# Reshaping a minibinder against a sunflower BTB-POZ protein

The starting design was a 73-residue helical minibinder that laid its second and third helices across a loop-rich surface of the target, a BTB-POZ family chromatin remodeling and transcription regulator from Helianthus annuus.

Target sequence: MDSDSNSSIVRLNIGGSMFCTTVDTLTNREPHSMLAAMFSGRHTVHKDSDTGYVFVDRDGMHFRHILNWLRDGVVPVSDLSDLECSELLREAEYYQLLGLVDRINEVLNKKKDGQELTRTDIIKCIHSTKDGRVRLRGVNLSGLDLSKLALWSADFSYACLKNVIFSAASLEYCNFYRADLRSASLQSANLTEANLEGANLEGANLKGANLKGANLKGANLQRADLRFVNYLGMAVLDGADLLGAIR

Starting binder: MEEFIEAMRKFLDSISGLDPESQQILSSAAANAFEKEAEKAGLSREEQRELARAFMHMFREMLRERSRRRRRR

Predicted structure:
């Protein structure tokens, strides 16, 4: 009698959703998971005496994606909505499926990097903030037209802002710490007391900008257009690179 | 100070019915104008910062009032 052939089949009841798979599927791809521990043969697994199913008190809505990951190493994260991805991630974390967790986060990070924000999105962000400060640290807004907007005190630290259009924008007290502003249009922008420490402003157009009290310590201003800048003498330029800047 | 605050309030009242983008564009322009006028009036950097904070606060309050009116519809 070959009990091993019968023992390779696992019947799961995940919160009322029924699944059928194998011990190999549950144990091979994610050997350190909760599912692997349950079905490794080291523990007695309690089955419903009437049905033979192993009950797991979890939402089974996305469990098919977990099984397909365990079978094939594939999950359709790009085809799932953000809500569905977050629900799947929560279940992957519960079962300690660290490979799947890493895969979901890897794809979500690529989506976030490639997501294009619009001018309207930024306006909505301004209107919805709880404390009136727009938090855009590390975001990619390259090439976006943000001209003439009231962006007071916004946090753009570490943001990717290459070729962004800030012409005539109100940027007083903004944080641009180590932001990438290469070839940005900042003409006539108000940068009063903005923090531009370590920012990359190479080739940026600052013509007519107001730099009263701005911190440009260590900023890269190579080939920047600084003609008609207001209050340049009141800016902190310690360690700034002005090679080829137009004054 | 009182004259600047009154002018800021009147300006924001005048634009409170406009679309969000127009409110942004006009408020940015107004902030620059108020800054120039404060400089001409000889206000200190601290007084200029105080005015800027006041304008930002009043602008945010204008946005909150618009949100409440939309919900009541």
């Amino acid at each position: 009698m070959d009990s091993d052939s019968n023992s390779s089949i696992v019947r799961l009841n995940i919160g009322g959703s029924m699944f059928c798979t194998t011990v190999d599927t549950l144990t091979n791809r994610e050997p350190h998971s909760m599912l692997a521990a349950m079905f490794s043969g080291r523990h007695t697994v309690h089955k419903d005496s009437d049905t033979g199913y192993v009950f797991v008190d979890r939402d089974g809505m996305h469990f098919r994606h977990i099984l397909n990951w365990l079978r094939d190493g594939v999950v359709p994260v790009s085809d799932l909505s953000d809500l569905e991805c977050s629900e799947l991630l929560r279940e992957a974390e519960y079962y300690q499926l660290l490979g799947l967790v890493d895969r979901i986060n890897e794809v979500l990070n690529k989506k976030k990097d490639g997501q294009e924000l619009t001018r309207t999105d930024i306006i909505k962000c301004i209107h919805s903030t709880k404390d009136g400060r727009v938090r855009l640290r590390g975001v990619n807004l390259s090439g976006l037209d943000l001209s003439k907007l009231a962006l007071w005190s916004a946090d753009f630290s570490y943001a990717c802002l290459k070729n962004v259009i800030f012409s005539a924008a109100s940027l007083e007290y903004c944080n641009f710490y180590r932001a990438d502003l290469r070839s940005a249009s900042l003409q006539s922008a108000n940068l009063t007391e903005a923090n531009l420490e370590g920012a990359n402003l190479e080739g940026a157009n600052l013509k007519g900008a107001n730099l009263k009290g701005a911190n440009l310590k260590g900023a890269n201003l190579q080939r920047a257009d600084l003609r008609f800048v207001n209050y340049l003498g009141m800016a902190v330029l310690d360690g700034a690179d002005l090679l080829g800047a137009i004054r | 100070m009182e004259e600047f605050i009154e002018a800021m309030r009147k300006f924001l009242d005048s634009i409170s019915g406009l679309d969000p983008e127009s409110q942004q564009i006009l408020s940015s322009a107004a902030a620059n104008a108020f800054e120039k006028e404060a400089e001409k009036a000889g206000l200190s950097r601290e007084e200029q910062r105080e005015l800027a904070r006041a304008f930002m606060h009043m602008f945010r309050e204008m946005l909150r009032e618009r949100s409440r009116r939309r919900r009541r519809r």

All structures and shifts in binding described here were computed, and none was confirmed by measurement.

Binder helix 2 ran from the target's Arg119 and His127, past Ala150 and Ser170, to Asn190 and Lys212. Helix 3 came back alongside it, covering the target's Tyr173 and Trp152. Salt bridges sat toward both ends, while in the middle the binder's Ala31, Phe55, Met56 and Phe59 gathered around that tryptophan.

## Round 1: S67D

Binder Ser67, late in helix 3, had no lasting contact with the target. With S67D, the binder was predicted to hold the target about as firmly. The aspartate found no partner either, which probably explains why its charge mattered little. The starting design remained the current lead.

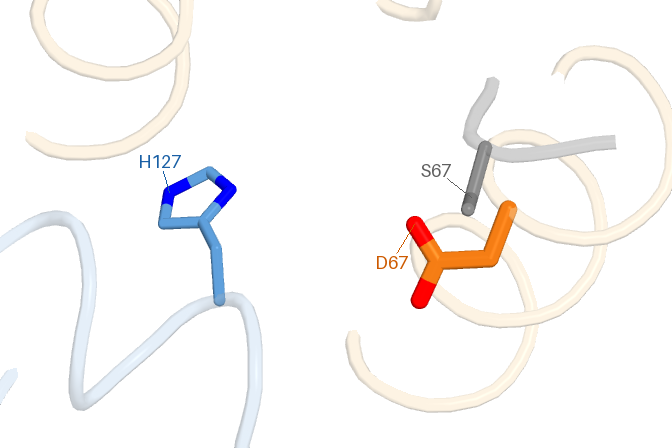
S67D near target His127, with the old side chain gray, the new one orange and target residues blue. Only one of the repeated predictions is pictured each time, with dashes for its possible hydrogen bonds; the discussion ignores those that don't recur across predictions.

## Round 2: Q24W

Gln24, on binder helix 2, lay against target Ile123, Ile126 and Leu149 and hydrogen-bonded to the backbone of Ala150. After Q24W, the binder showed a large predicted loss in affinity. No reliable bound arrangement emerged, so I can only infer that the rigid indole was too bulky and could not replace the backbone bond. The change was dropped.

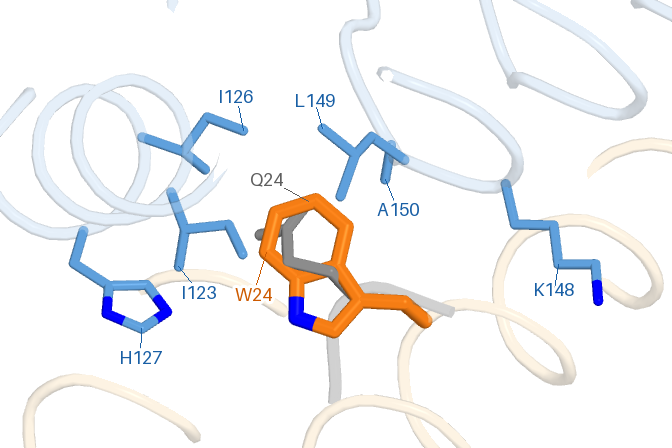
Q24W among target Ile123, Ile126, Leu149 and Ala150.

## Round 3: Q24N

Q24N shortened the same glutamine by one methylene, keeping the amide that reached target Ala150. Binding was expected to hold roughly level. Asn24 kept the backbone bond and touched Leu149 and Ala150, but let go of both isoleucines, suggesting that those contacts were dispensable. The current lead kept Gln24.

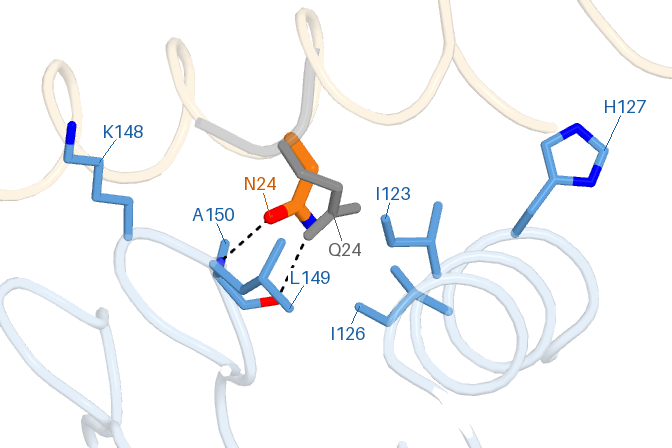
Q24N with target Ile123, Ile126, Leu149 and Ala150.

## Round 4: S27D

Ser27 on binder helix 2 only grazed target Trp152. With S27D, the modelled interface was far worse than the current lead's, and the change was discarded. The binder could not be placed with confidence. A carboxylate is costly to strip of water, and this site may have offered neither the room nor a compensating charge.

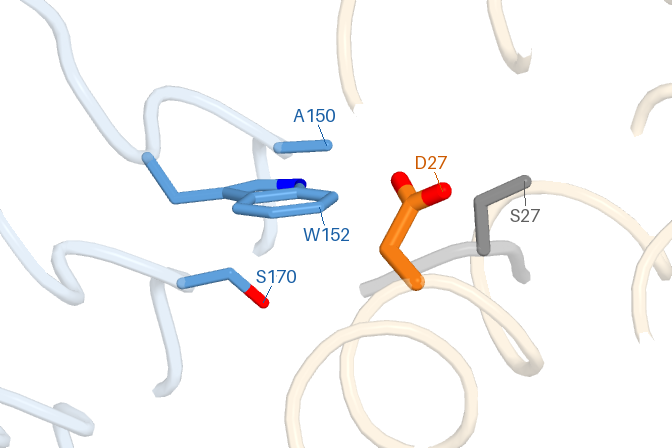
S27D beside target Ala150, Trp152 and Ser170.

## Round 5: R53F

Arg53 on binder helix 3 made no persistent contact with the target. Following R53F, predicted affinity increased. Phe53 settled against target Tyr173, so the likely gain was a ring covering aromatic surface that the flexible, charged arginine had left unused. R53F entered the current lead.

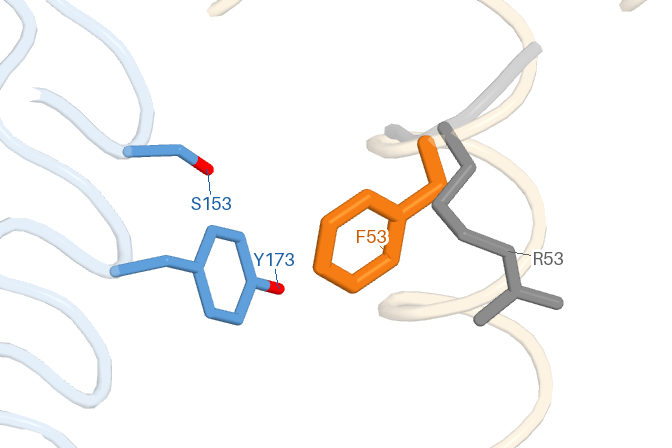
R53F next to target Ser153 and Tyr173.

## Round 6: E35V

Glu35 on binder helix 2 sat near the like charge of target Glu172, while hydrogen-bonding to Asn190 and Thr192 and pairing with Lys212. Introducing E35V was predicted to weaken binding. Valine made no steady contact, and binder Glu39 and Gln48 also lost their bonds to target Lys212. The polar network was apparently worth more than any relief from repulsion, and Glu35 stayed.

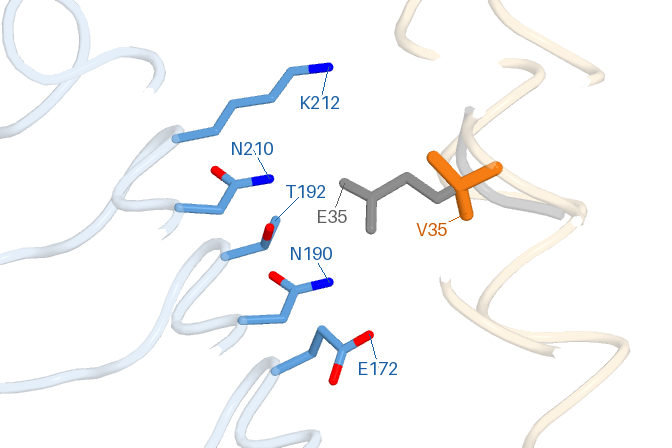
E35V facing target Glu172, Asn190, Thr192 and Lys212.

## Round 7: S28A and F59Y

Binder Ser28 on helix 2 touched target Ala150 and hydrogen-bonded to Ser170, while binder Phe59 on helix 3 rested on target Trp152. With S28A and F59Y, the modelled binder held the target more firmly.

Ala28 kept the Ala150 contact without the serine's hydrogen bonds. Tyr59 stayed on Trp152 and bonded to target His127, which lost its contacts with binder Gln24. The new hydroxyl is a plausible source of the gain, but this round could not separate the two changes. Both were carried forward.

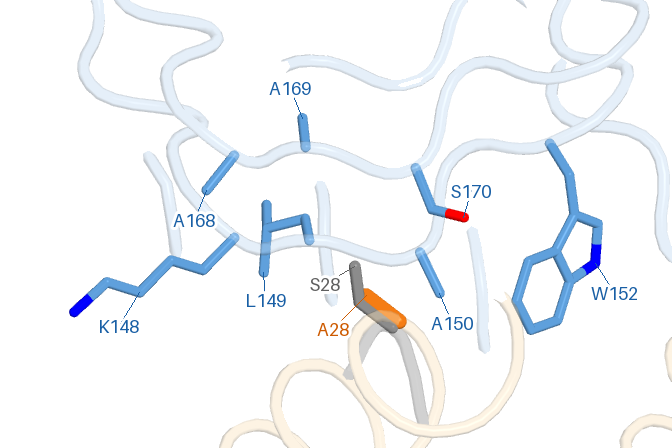
S28A against target Ala150, Trp152 and Ser170.

## Round 8: Q24S and L63A

Q24S and L63A trimmed two binder side chains: Gln24, then against target Ile126, Leu149 and Ala150, and Leu63 on helix 3, against target His127. Computed affinity was about on a par with the current lead's. Ser24 still bonded to the Ala150 backbone and Ala63 still reached His127. Binder Pro20 and Gln23 made new contacts with that histidine, perhaps offsetting the lost packing. Neither change was kept.

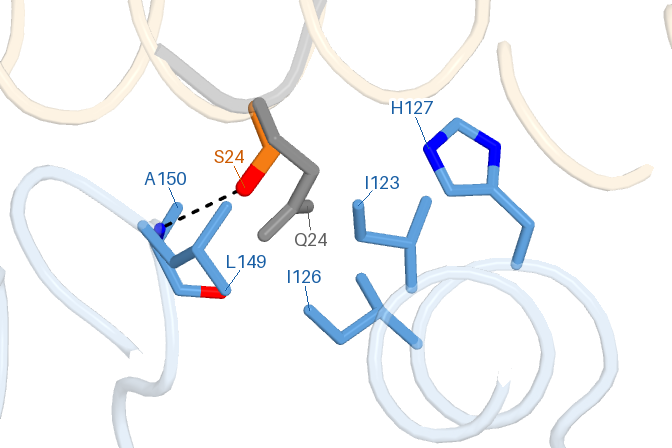
Q24S with target Ile126, His127, Leu149 and Ala150.

## Round 9: Y59L

Binder Tyr59 bridged target His127 and Trp152. For Y59L, binding was expected to fall. Leucine still touched the tryptophan but could not bond to the histidine. Elsewhere, binder Glu35 lost its links to target Asn210 and Lys212, and binder Met56 left target Tyr173. This supported a role for the tyrosine's hydroxyl, although the ring was removed with it. Tyr59 stayed.

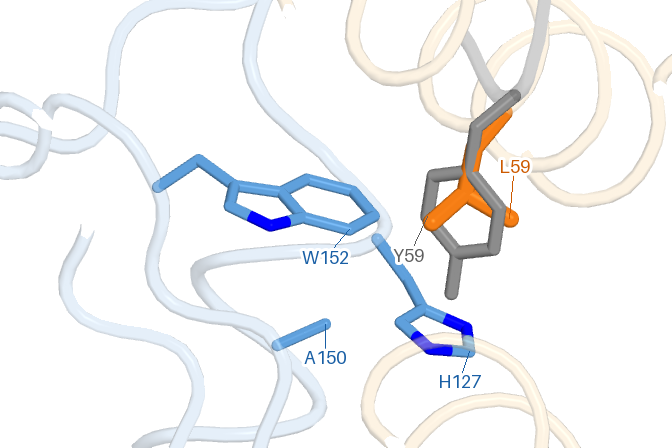
Y59L near target His127, Ala150 and Trp152.

## Round 10: A31S

Ala31 on binder helix 2 leaned on target Trp152. With A31S, the computed interface was better than the current lead's. Serine preserved that packing and added hydrogen bonds to target Trp152 and Ser170, probably satisfying nearby polar groups for very little extra volume. The change was adopted.

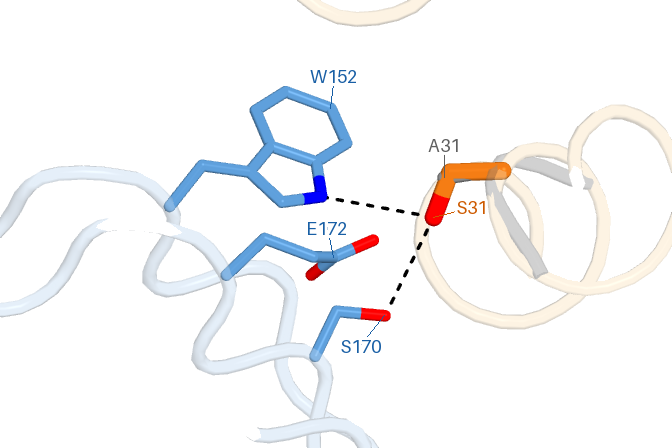
A31S beside target Trp152, Ser170 and Glu172.

## Round 11: Q24W

Q24W was tried in a binder now carrying four changes, where Gln24 touched target Ile126, Leu149 and Ala150 and retained its backbone bond. Predicted affinity decreased sharply. As before, there was no trustworthy pose to inspect. Since glutamine, asparagine and serine had all been accommodated, the site seemed to suit a modest polar side chain. Gln24 was retained.

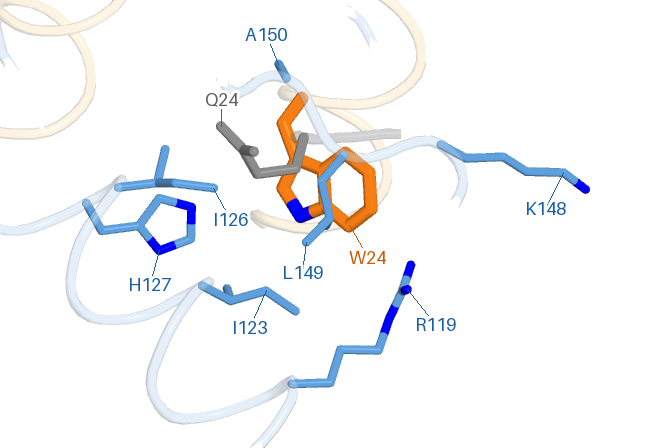
Q24W amid target Arg119, Ile123, Ile126, Leu149 and Ala150.

## Round 12: E39L

Glu39 on binder helix 2 formed a salt bridge with target Lys212. Introducing E39L was predicted to leave binding about the same. Leucine merely brushed target Tyr231, and binder Arg45 slipped off target Met234. The bridge may have been expendable because binder Glu35 could engage the same lysine. The current lead was unchanged.

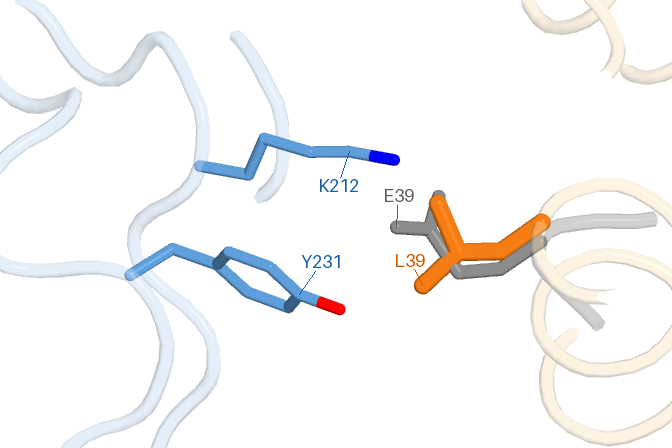
E39L near target Lys212 and Tyr231.

## Round 13: A28M and Y59F

Binder Ala28 sat on target Ala150, its backbone bonded to Ser170, while binder Tyr59 engaged target His127 and Trp152. With A28M and Y59F, the binder was predicted to hold the target far less firmly, and the pair was rejected. The complex was too uncertain to read contacts from. Phenylalanine had been accommodated at position 59 earlier, so I suspect crowding by methionine, though that change was not tested alone.

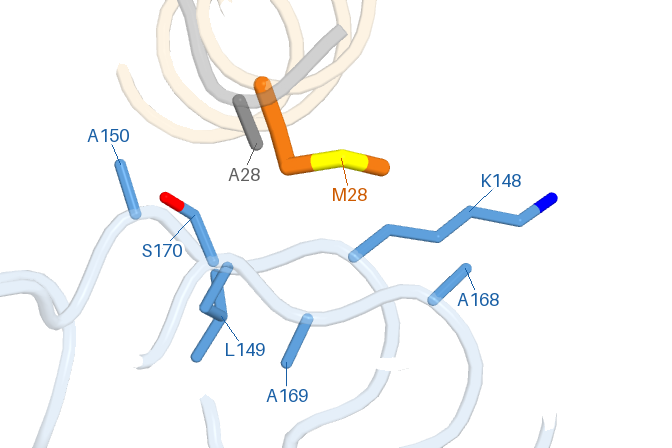
A28M with target Lys148, Ala150, Ala168 and Ser170.

## Round 14: A28R

A28R put a long, charged side chain in place of the binder alanine beside target Ala150 and Ser170. The result was a large loss in computed affinity. No dependable binding geometry was found. Taken with serine, alanine and methionine, arginine suggested a size limit where the helix backbone closely approached the target. Ala28 stayed.

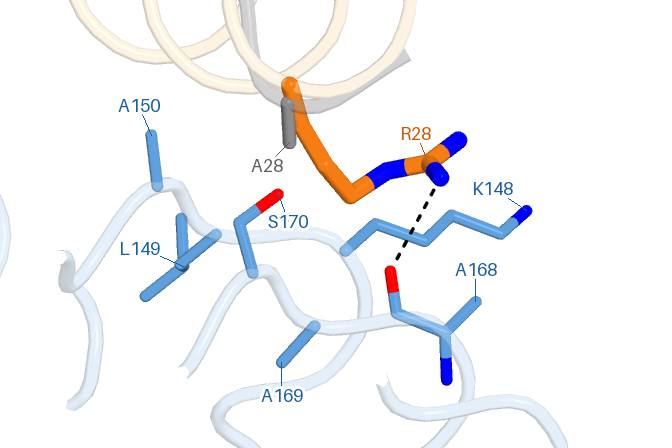
A28R with target Lys148, Ala150, Ala168 and Ser170.

## Round 15: A52H and M56Q

On binder helix 3, Ala52 touched target Tyr173, and Met56 touched both Trp152 and Tyr173. For A52H with M56Q, binding was expected to rise.

His52 spread across target Trp152, Glu172 and Tyr173, while Gln56 kept contact with Trp152 and hydrogen-bonded to target Ser153. Binder Arg60 lost its bond to the backbone of target Gly132. Fuller packing, the new hydrogen bond or both could have outweighed that loss. The pair joined the current lead.

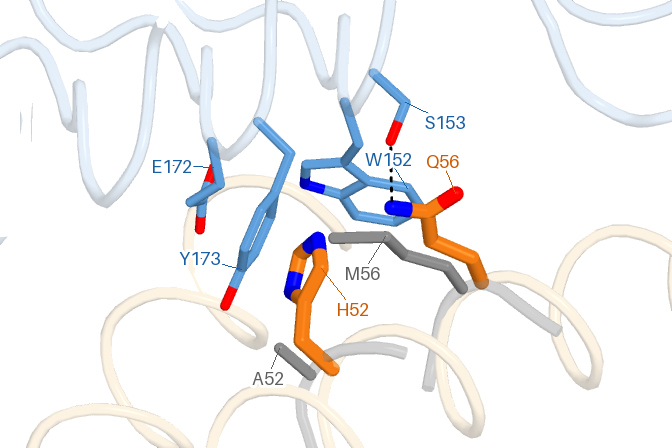
A52H and M56Q facing target Trp152, Ser153, Glu172 and Tyr173.

## Round 16: S27G and Q56M

Binder Ser27 and Gln56 both lay against target Trp152, with the glutamine also bonded to Ser153. With S27G and Q56M, the modelled interface was worse than the current lead's.

Gly27 scarcely reached the tryptophan, Met56 touched Trp152 and Ser153 without the hydrogen bond, and binder Ser31 lost its bond to target Ser170. Glycine may also have loosened helix 2, but the loss could not be assigned to either change. Neither was kept.

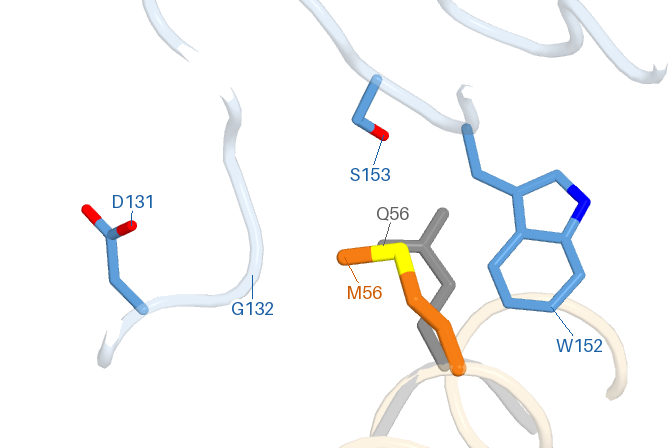
Q56M near target Asp131, Gly132, Trp152 and Ser153.

## The resulting design

The best design came from round 15 and carried S28A, A31S, A52H, R53F, M56Q and F59Y. Its predicted binding was far better than that of the starting design, and its interface was modelled with confidence.

Final binder: MEEFIEAMRKFLDSISGLDPESQQILSAAASNAFEKEAEKAGLSREEQRELHFAFQHMYREMLRERSRRRRRR

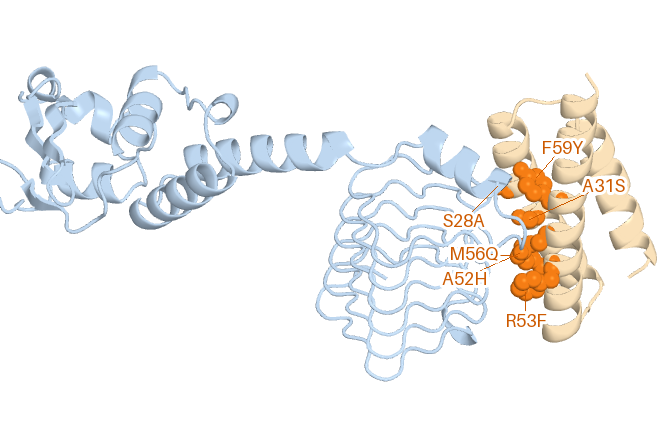
The whole final complex, with the target pale blue, the binder pale orange and side chains that differ from the start as orange spheres.

## What this target wants from a binder

The predictions favored a binder that enclosed target Trp152 and Tyr173 and added hydrogen bonds around them. On binder helix 3, that meant rings at His52, Phe53 and Phe55, with Gln56 and Tyr59 each combining packing with a polar link. The evidence for His52 and Gln56 came only from paired changes.

On binder helix 2, they favored small residues at 27 and 28, a serine at 31, and a modest polar side chain at 24 able to reach the backbone of target Ala150. Binder Glu35 was worth keeping for its network with target Asn190, Thr192, Asn210 and Lys212, despite a neighboring negative charge. Binder positions 39, 63 and 67 tolerated the single replacement tried at each.

Predicted binding fell when binder Glu35 or Tyr59 gave way to an aliphatic residue. It fell furthest in designs with tryptophan at 24, aspartate at 27 or a long side chain at 28, so that closely fitting stretch of helix 2 was the place to avoid extra bulk or new charge.